Mutating a minibinder against 3-dehydroquinate dehydratase

The target is 3-dehydroquinate dehydratase from Desulfatiglans, an enzyme of the shikimate pathway. Its binding site is mostly helical, with many nonpolar side chains and several charged ones. All structures here are computed, and each change in binding is predicted rather than measured.

Target sequence: MCRYIAQEEPEVIGVPITARGTDEAVAKMQKASSEADLLEIRLDGMEQIDMERLLAAAPLPVIATYRSRRQGGLGTLDNRARSEVLITAAEAGASYIDVEYSLPLEIREELFDRCRPGRIILSHHHPNGTPEPAELSRRLRNMADSGADVVKIVTRANRPEDNLTVLGLIPRARDLGVDIIAFCMGPIGRLSRIACVPMGGFLTFAAFEKGEESADGQMTVAEMKAFQETLALCE

Starting binder, 82 residues: RKDFEEFLELLSEEDREEFREIMAEFGGDEDFDEEEEEEDVFTEEFRELFSGFPPKNRLLLAMIYLLFFHLGLFGDDEDEAV

Each step mutates the reference, which is the best binder so far and initially the starting design.

Step 1 is K56H, in binder helix 5, where the lysine forms a salt bridge with target E8. The variant is predicted to perform better against the target than the reference. H56 only grazes target Y4 and R174, so the contacts do not explain the gain. K56H is carried forward.

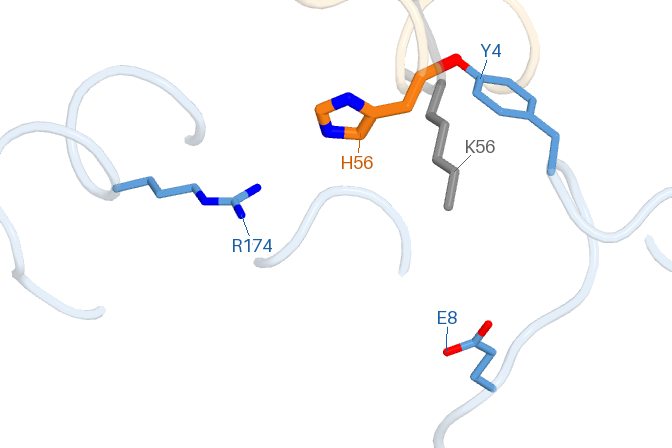
K56H with the old side chain in gray, the new one in orange, and target Y4, E8 and R174 in blue. Each close-up shows one of several predicted models, with close polar atoms joined by dashes; some don't hold up in repeat predictions, and the text doesn't count them.

Step 2 combines L49I and H56K. L49, in binder helix 4, rests on target L164, while H56 lightly brushes target Y4 and R174. Once both are introduced, the modelled interaction weakens. I49 touches target L164 and T165, K56 lies against target Y4, and binder Y65 loses its packing with target P160. Undoing step 1 may account for the decline, so the isoleucine cannot be judged separately. Neither mutation is kept.

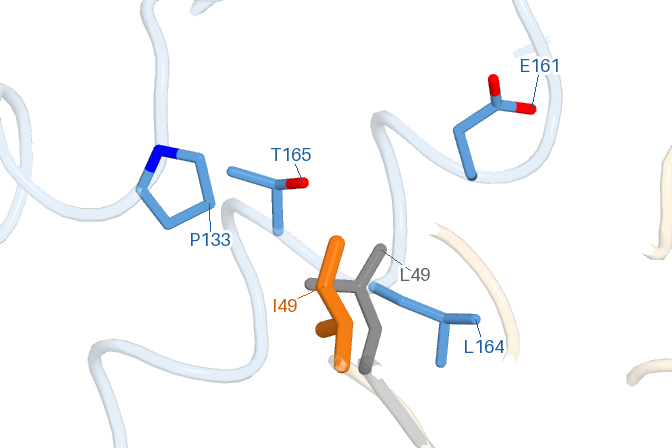
L49I beside target P133, E161, L164 and T165.

Step 3 is F53E, in a binder loop whose phenylalanine covers target L164, L167, G168 and M199. The prediction is strongly unfavorable. The variant cannot be placed reliably, but the likely cause is that a broad nonpolar patch loses its aromatic partner and is offered a charge that is costly to bury. F53 stays.

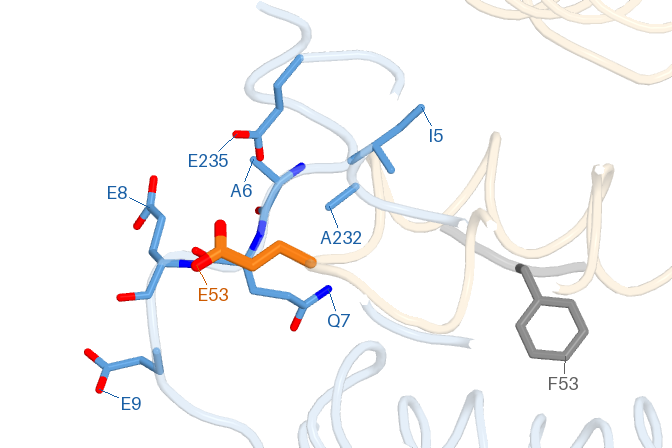
F53E, with the variant laid onto the earlier pose and target I5, A6, Q7, E8, E9, A232 and E235 drawn.

Step 4, F74Y, adds a hydroxyl to a binder loop residue that sits against target P160, I188 and L191. Predicted affinity is roughly maintained. Y74 holds no lasting contact, and binder I64 and Y65 lose packing with target L191 and P160, respectively. Meanwhile binder L60 gains target M199, and binder L67 gains target T230 and L231, which may offset the losses. The reference keeps F74.

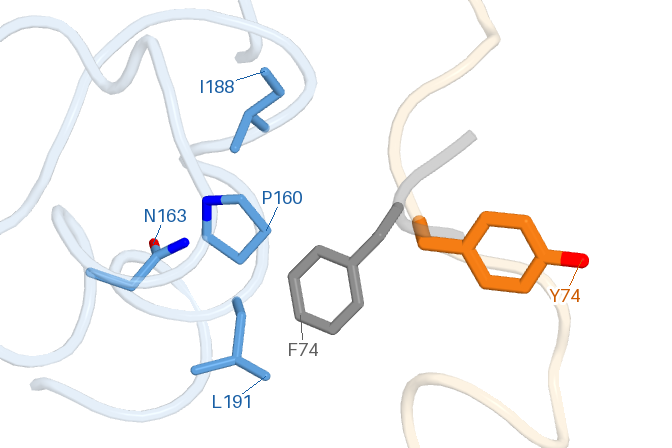
F74Y with target P160, N163, I188 and L191.

Step 5 is N57A, in binder helix 5, where the asparagine leans on target M199. Taken on its own, it appears to disfavor binding in the model. The variant's pose is uncertain, though alanine may simply be too short to reach the methionine. N57 stays.

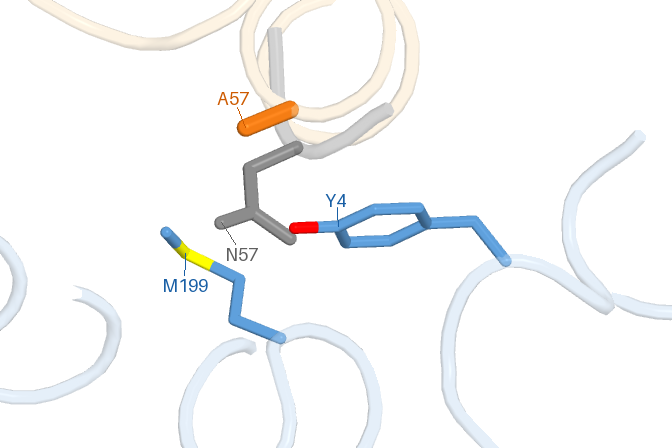
N57A near target Y4 and M199.

Step 6, L49K, replaces the binder leucine that rests on target L164. This variant is predicted to perform worse than the reference and is dropped. No dependable pose emerges, but a charged lysine is plausibly a poor substitute in a contact between two leucines.

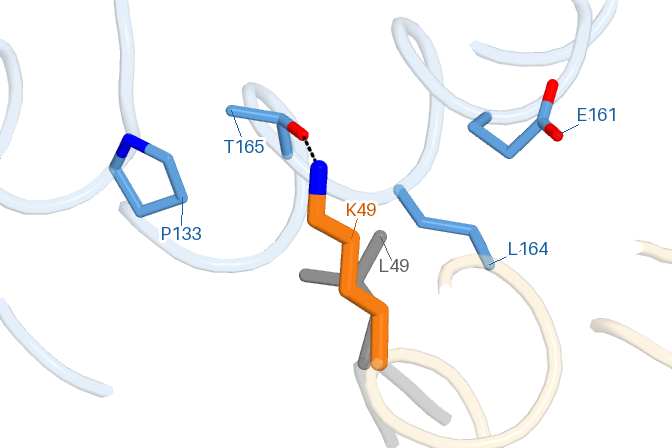
L49K with target P133, E161, L164 and T165.

Step 7 is L73Y. This binder loop leucine touches target F227, and its backbone hydrogen bonds to target R190. With tyrosine introduced, the computed interaction weakens. Y73 lies against R190 but makes neither of the old interactions. Binder I64 gains target I194, while binder P54 leaves target P171. The larger ring probably cannot sit where leucine does, and L73 is retained.

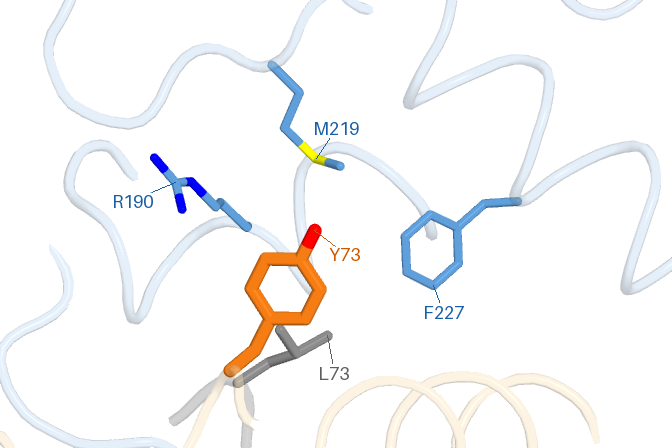
L73Y alongside target R190, M219 and F227.

Step 8 pairs E25M with E45A. E25, in binder helix 2, just reaches target C234, and E45, in helix 4, forms a salt bridge with target R159. The pair is predicted to be unfavorable. Neither new residue keeps a stable contact, the binder shifts, and its M63 meets target C234. The lost salt bridge is a plausible cause, although the two mutations are not tested apart. Both are dropped.

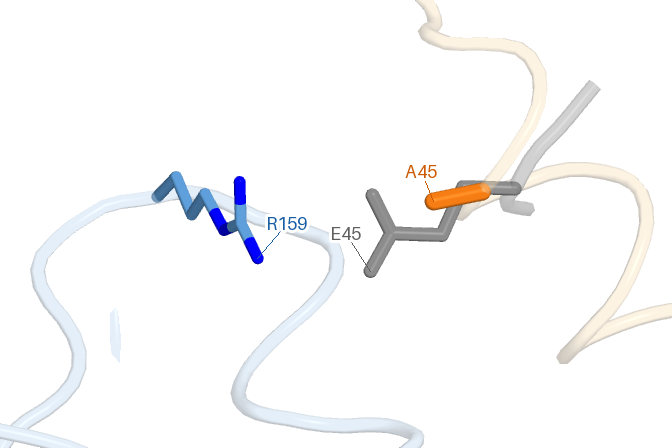
E45A and target R159.

Step 9 is P54I, at a binder loop proline that rests against target P171. Predicted affinity decreases sharply. With no trustworthy pose, the new contacts are unknown. Proline restricts the backbone, so it may hold this loop, including neighboring F53, in a shape that suits the target. P54 stays.

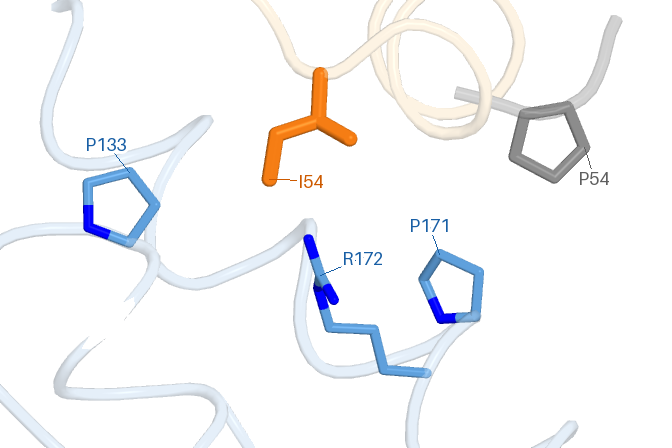
P54I, with the variant superimposed on the earlier pose and target P133, P171 and R172 drawn.

Step 10, L73E, returns to the binder leucine that contacts target F227 and, through its backbone, R190. By itself, the mutation appears to hurt predicted binding. E73 finds no steady partner, not even the arginine. The pose shifts, bringing binder E45 near the like charge of target E161. Binder Y65 and F74 lose packing with target P160, as does binder F68 with target L191, although target C234 and I194 gain contacts. Together with step 7, this suggests that the position prefers a moderately sized nonpolar side chain. The reference is unchanged.

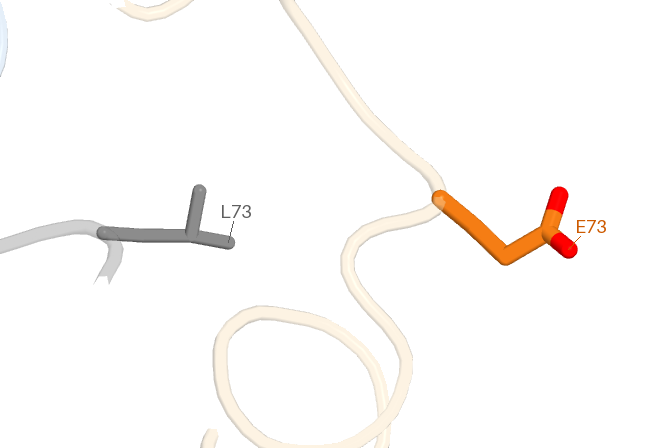
L73E, with the old binder laid onto the new pose and no target residue close enough to draw.

Step 11 is M63Y, in binder helix 5, where methionine has only marginal contact with target I5. The variant is predicted to perform on par with the reference. Y63 does not settle against the target, and a shift in pose brings binder F53 onto target P171. The position seems peripheral, leaving a ring little to add. M63 is retained.

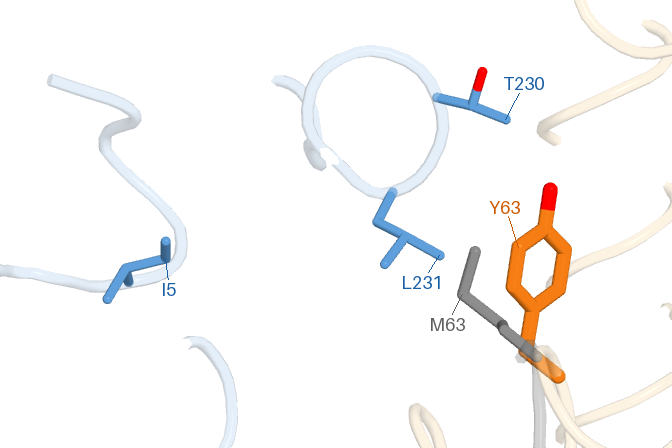
M63Y with target I5, T230 and L231.

Step 12 combines E25N and L60K. Binder E25 skims target C234, and L60, in helix 5, sits against target P198. Once the pair is introduced, the predicted interaction strengthens. N25 has no persistent contact, while K60 lies along target M199 and forms a salt bridge with target E235. Lysine may suit this spot because its hydrocarbon stem can pack while its tip meets an acid.

The pose also moves. Binder F26 reaches target C234, binder F53 trades target M199 for P171, and binder L61 leaves target L164. Target E161 loses its hydrogen bond with binder T43 and now lies near binder E45. Neither mutation can be credited alone, and both enter the reference.

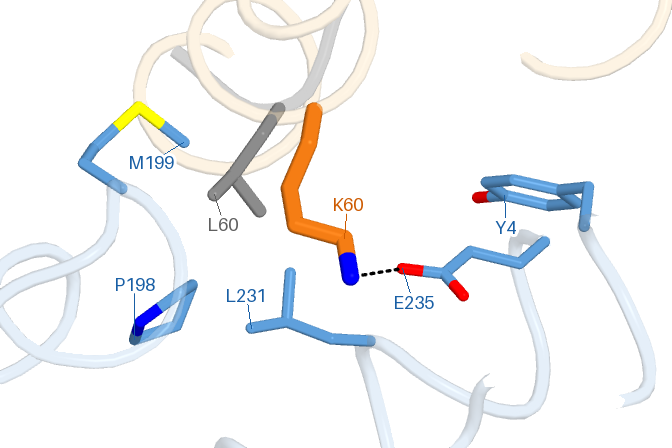
L60K among target Y4, P198, M199, L231 and E235.

Step 13 is D79L, in binder helix 6, where the aspartate has no regular contact with the target. The computed effect is favorable. L79 packs against target R190, probably using the nonpolar stem of the arginine to extend the interface. The salt bridge from binder K60 to target E235 disappears, so this gain evidently does not require it. D79L is carried forward.

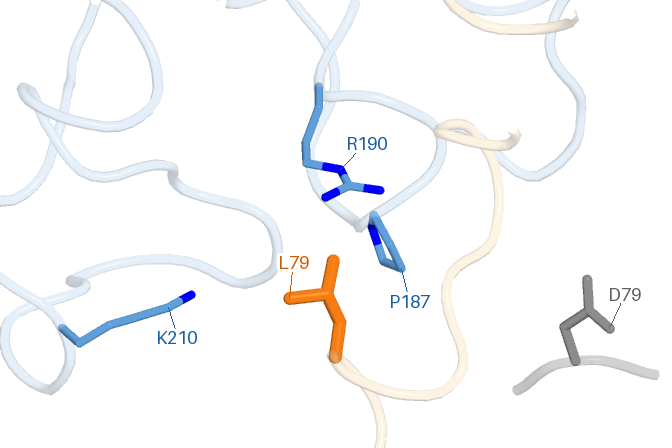
D79L, with the old binder laid onto the new pose and target P187, R190 and K210 drawn.

Step 14 is V82Y, at the binder's C terminus, which does not consistently touch the target. Expected affinity stays about the same. Y82 is no more engaged than the valine, which likely explains the lack of effect. V82 stays.

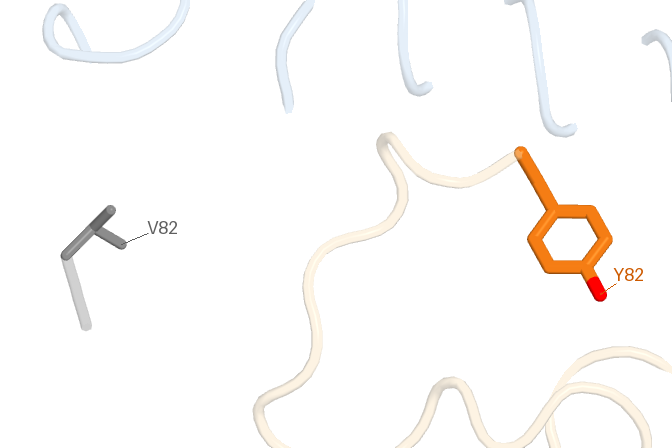
V82Y, with the old binder superimposed on the new pose and no target residue near enough to show.

Step 15 is I64F, in binder helix 5, where isoleucine nestles among target L191, F227 and L231. Taken alone, it appears to disfavor modelled binding strongly. F64 keeps target L191 and L231 and exchanges F227 for I194 and A195. Binder Y65 gains a hydrogen bond to the backbone of target P160, but binder E45, K60 and F69 lose their packing with target E161, M199 and P160, respectively. The ring may be too bulky to let the surrounding interface close. I64 stays.

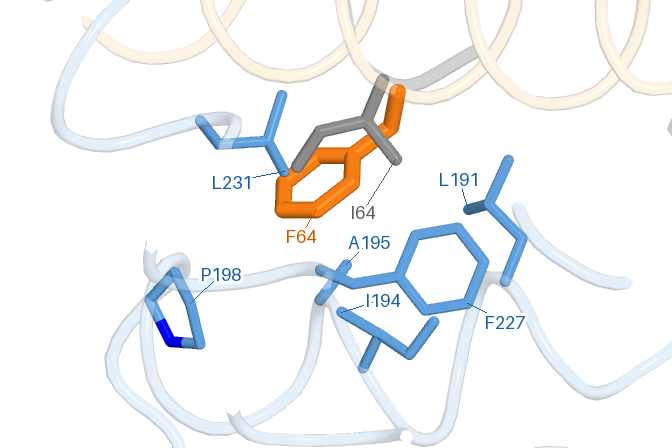
I64F amid target L191, I194, A195, P198, F227 and L231.

The best design is the reference from step 13, carrying E25N, K56H, L60K and D79L. It is predicted to bind far better than the starting design, and its interface is modelled with confidence.

Final binder: RKDFEEFLELLSEEDREEFREIMANFGGDEDFDEEEEEEDVFTEEFRELFSGFPPHNRLKLAMIYLLFFHLGLFGDDELEAV

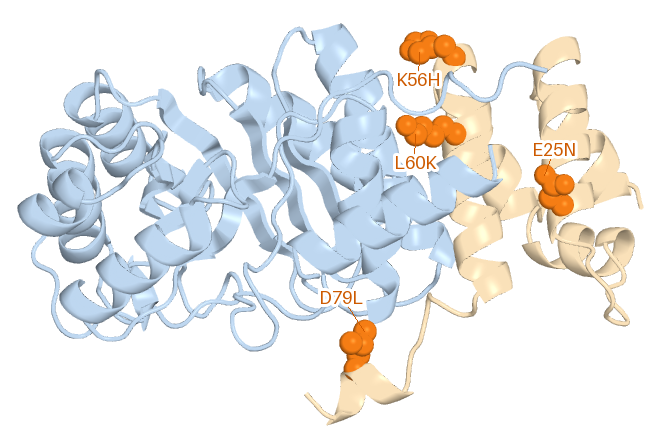
The final complex, with the target in pale blue, the binder in pale orange and the mutated side chains as orange spheres.

For this target, the predictions favor a closely fitted nonpolar face. Binder I64, Y65, L67, F68, F69, L73 and F74 cover the target around P160, L191 and F227, while binder F46, L49, F53 and P54 cover the stretch from target L164 to P171. Among the residues tried, the preferences are leucine at binder positions 49 and 73, phenylalanine at 53, proline at 54, asparagine at 57 and isoleucine at 64.

Around that core, the predictions favor histidine at 56, leucine at 79 against target R190, lysine at 60 together with asparagine at 25, and probably an acid at 45 facing target R159. They argue against putting the tested charges at 49, 53 or 73, placing an aromatic ring at 64 or 73, trimming 57 to alanine, or giving up the proline at 54.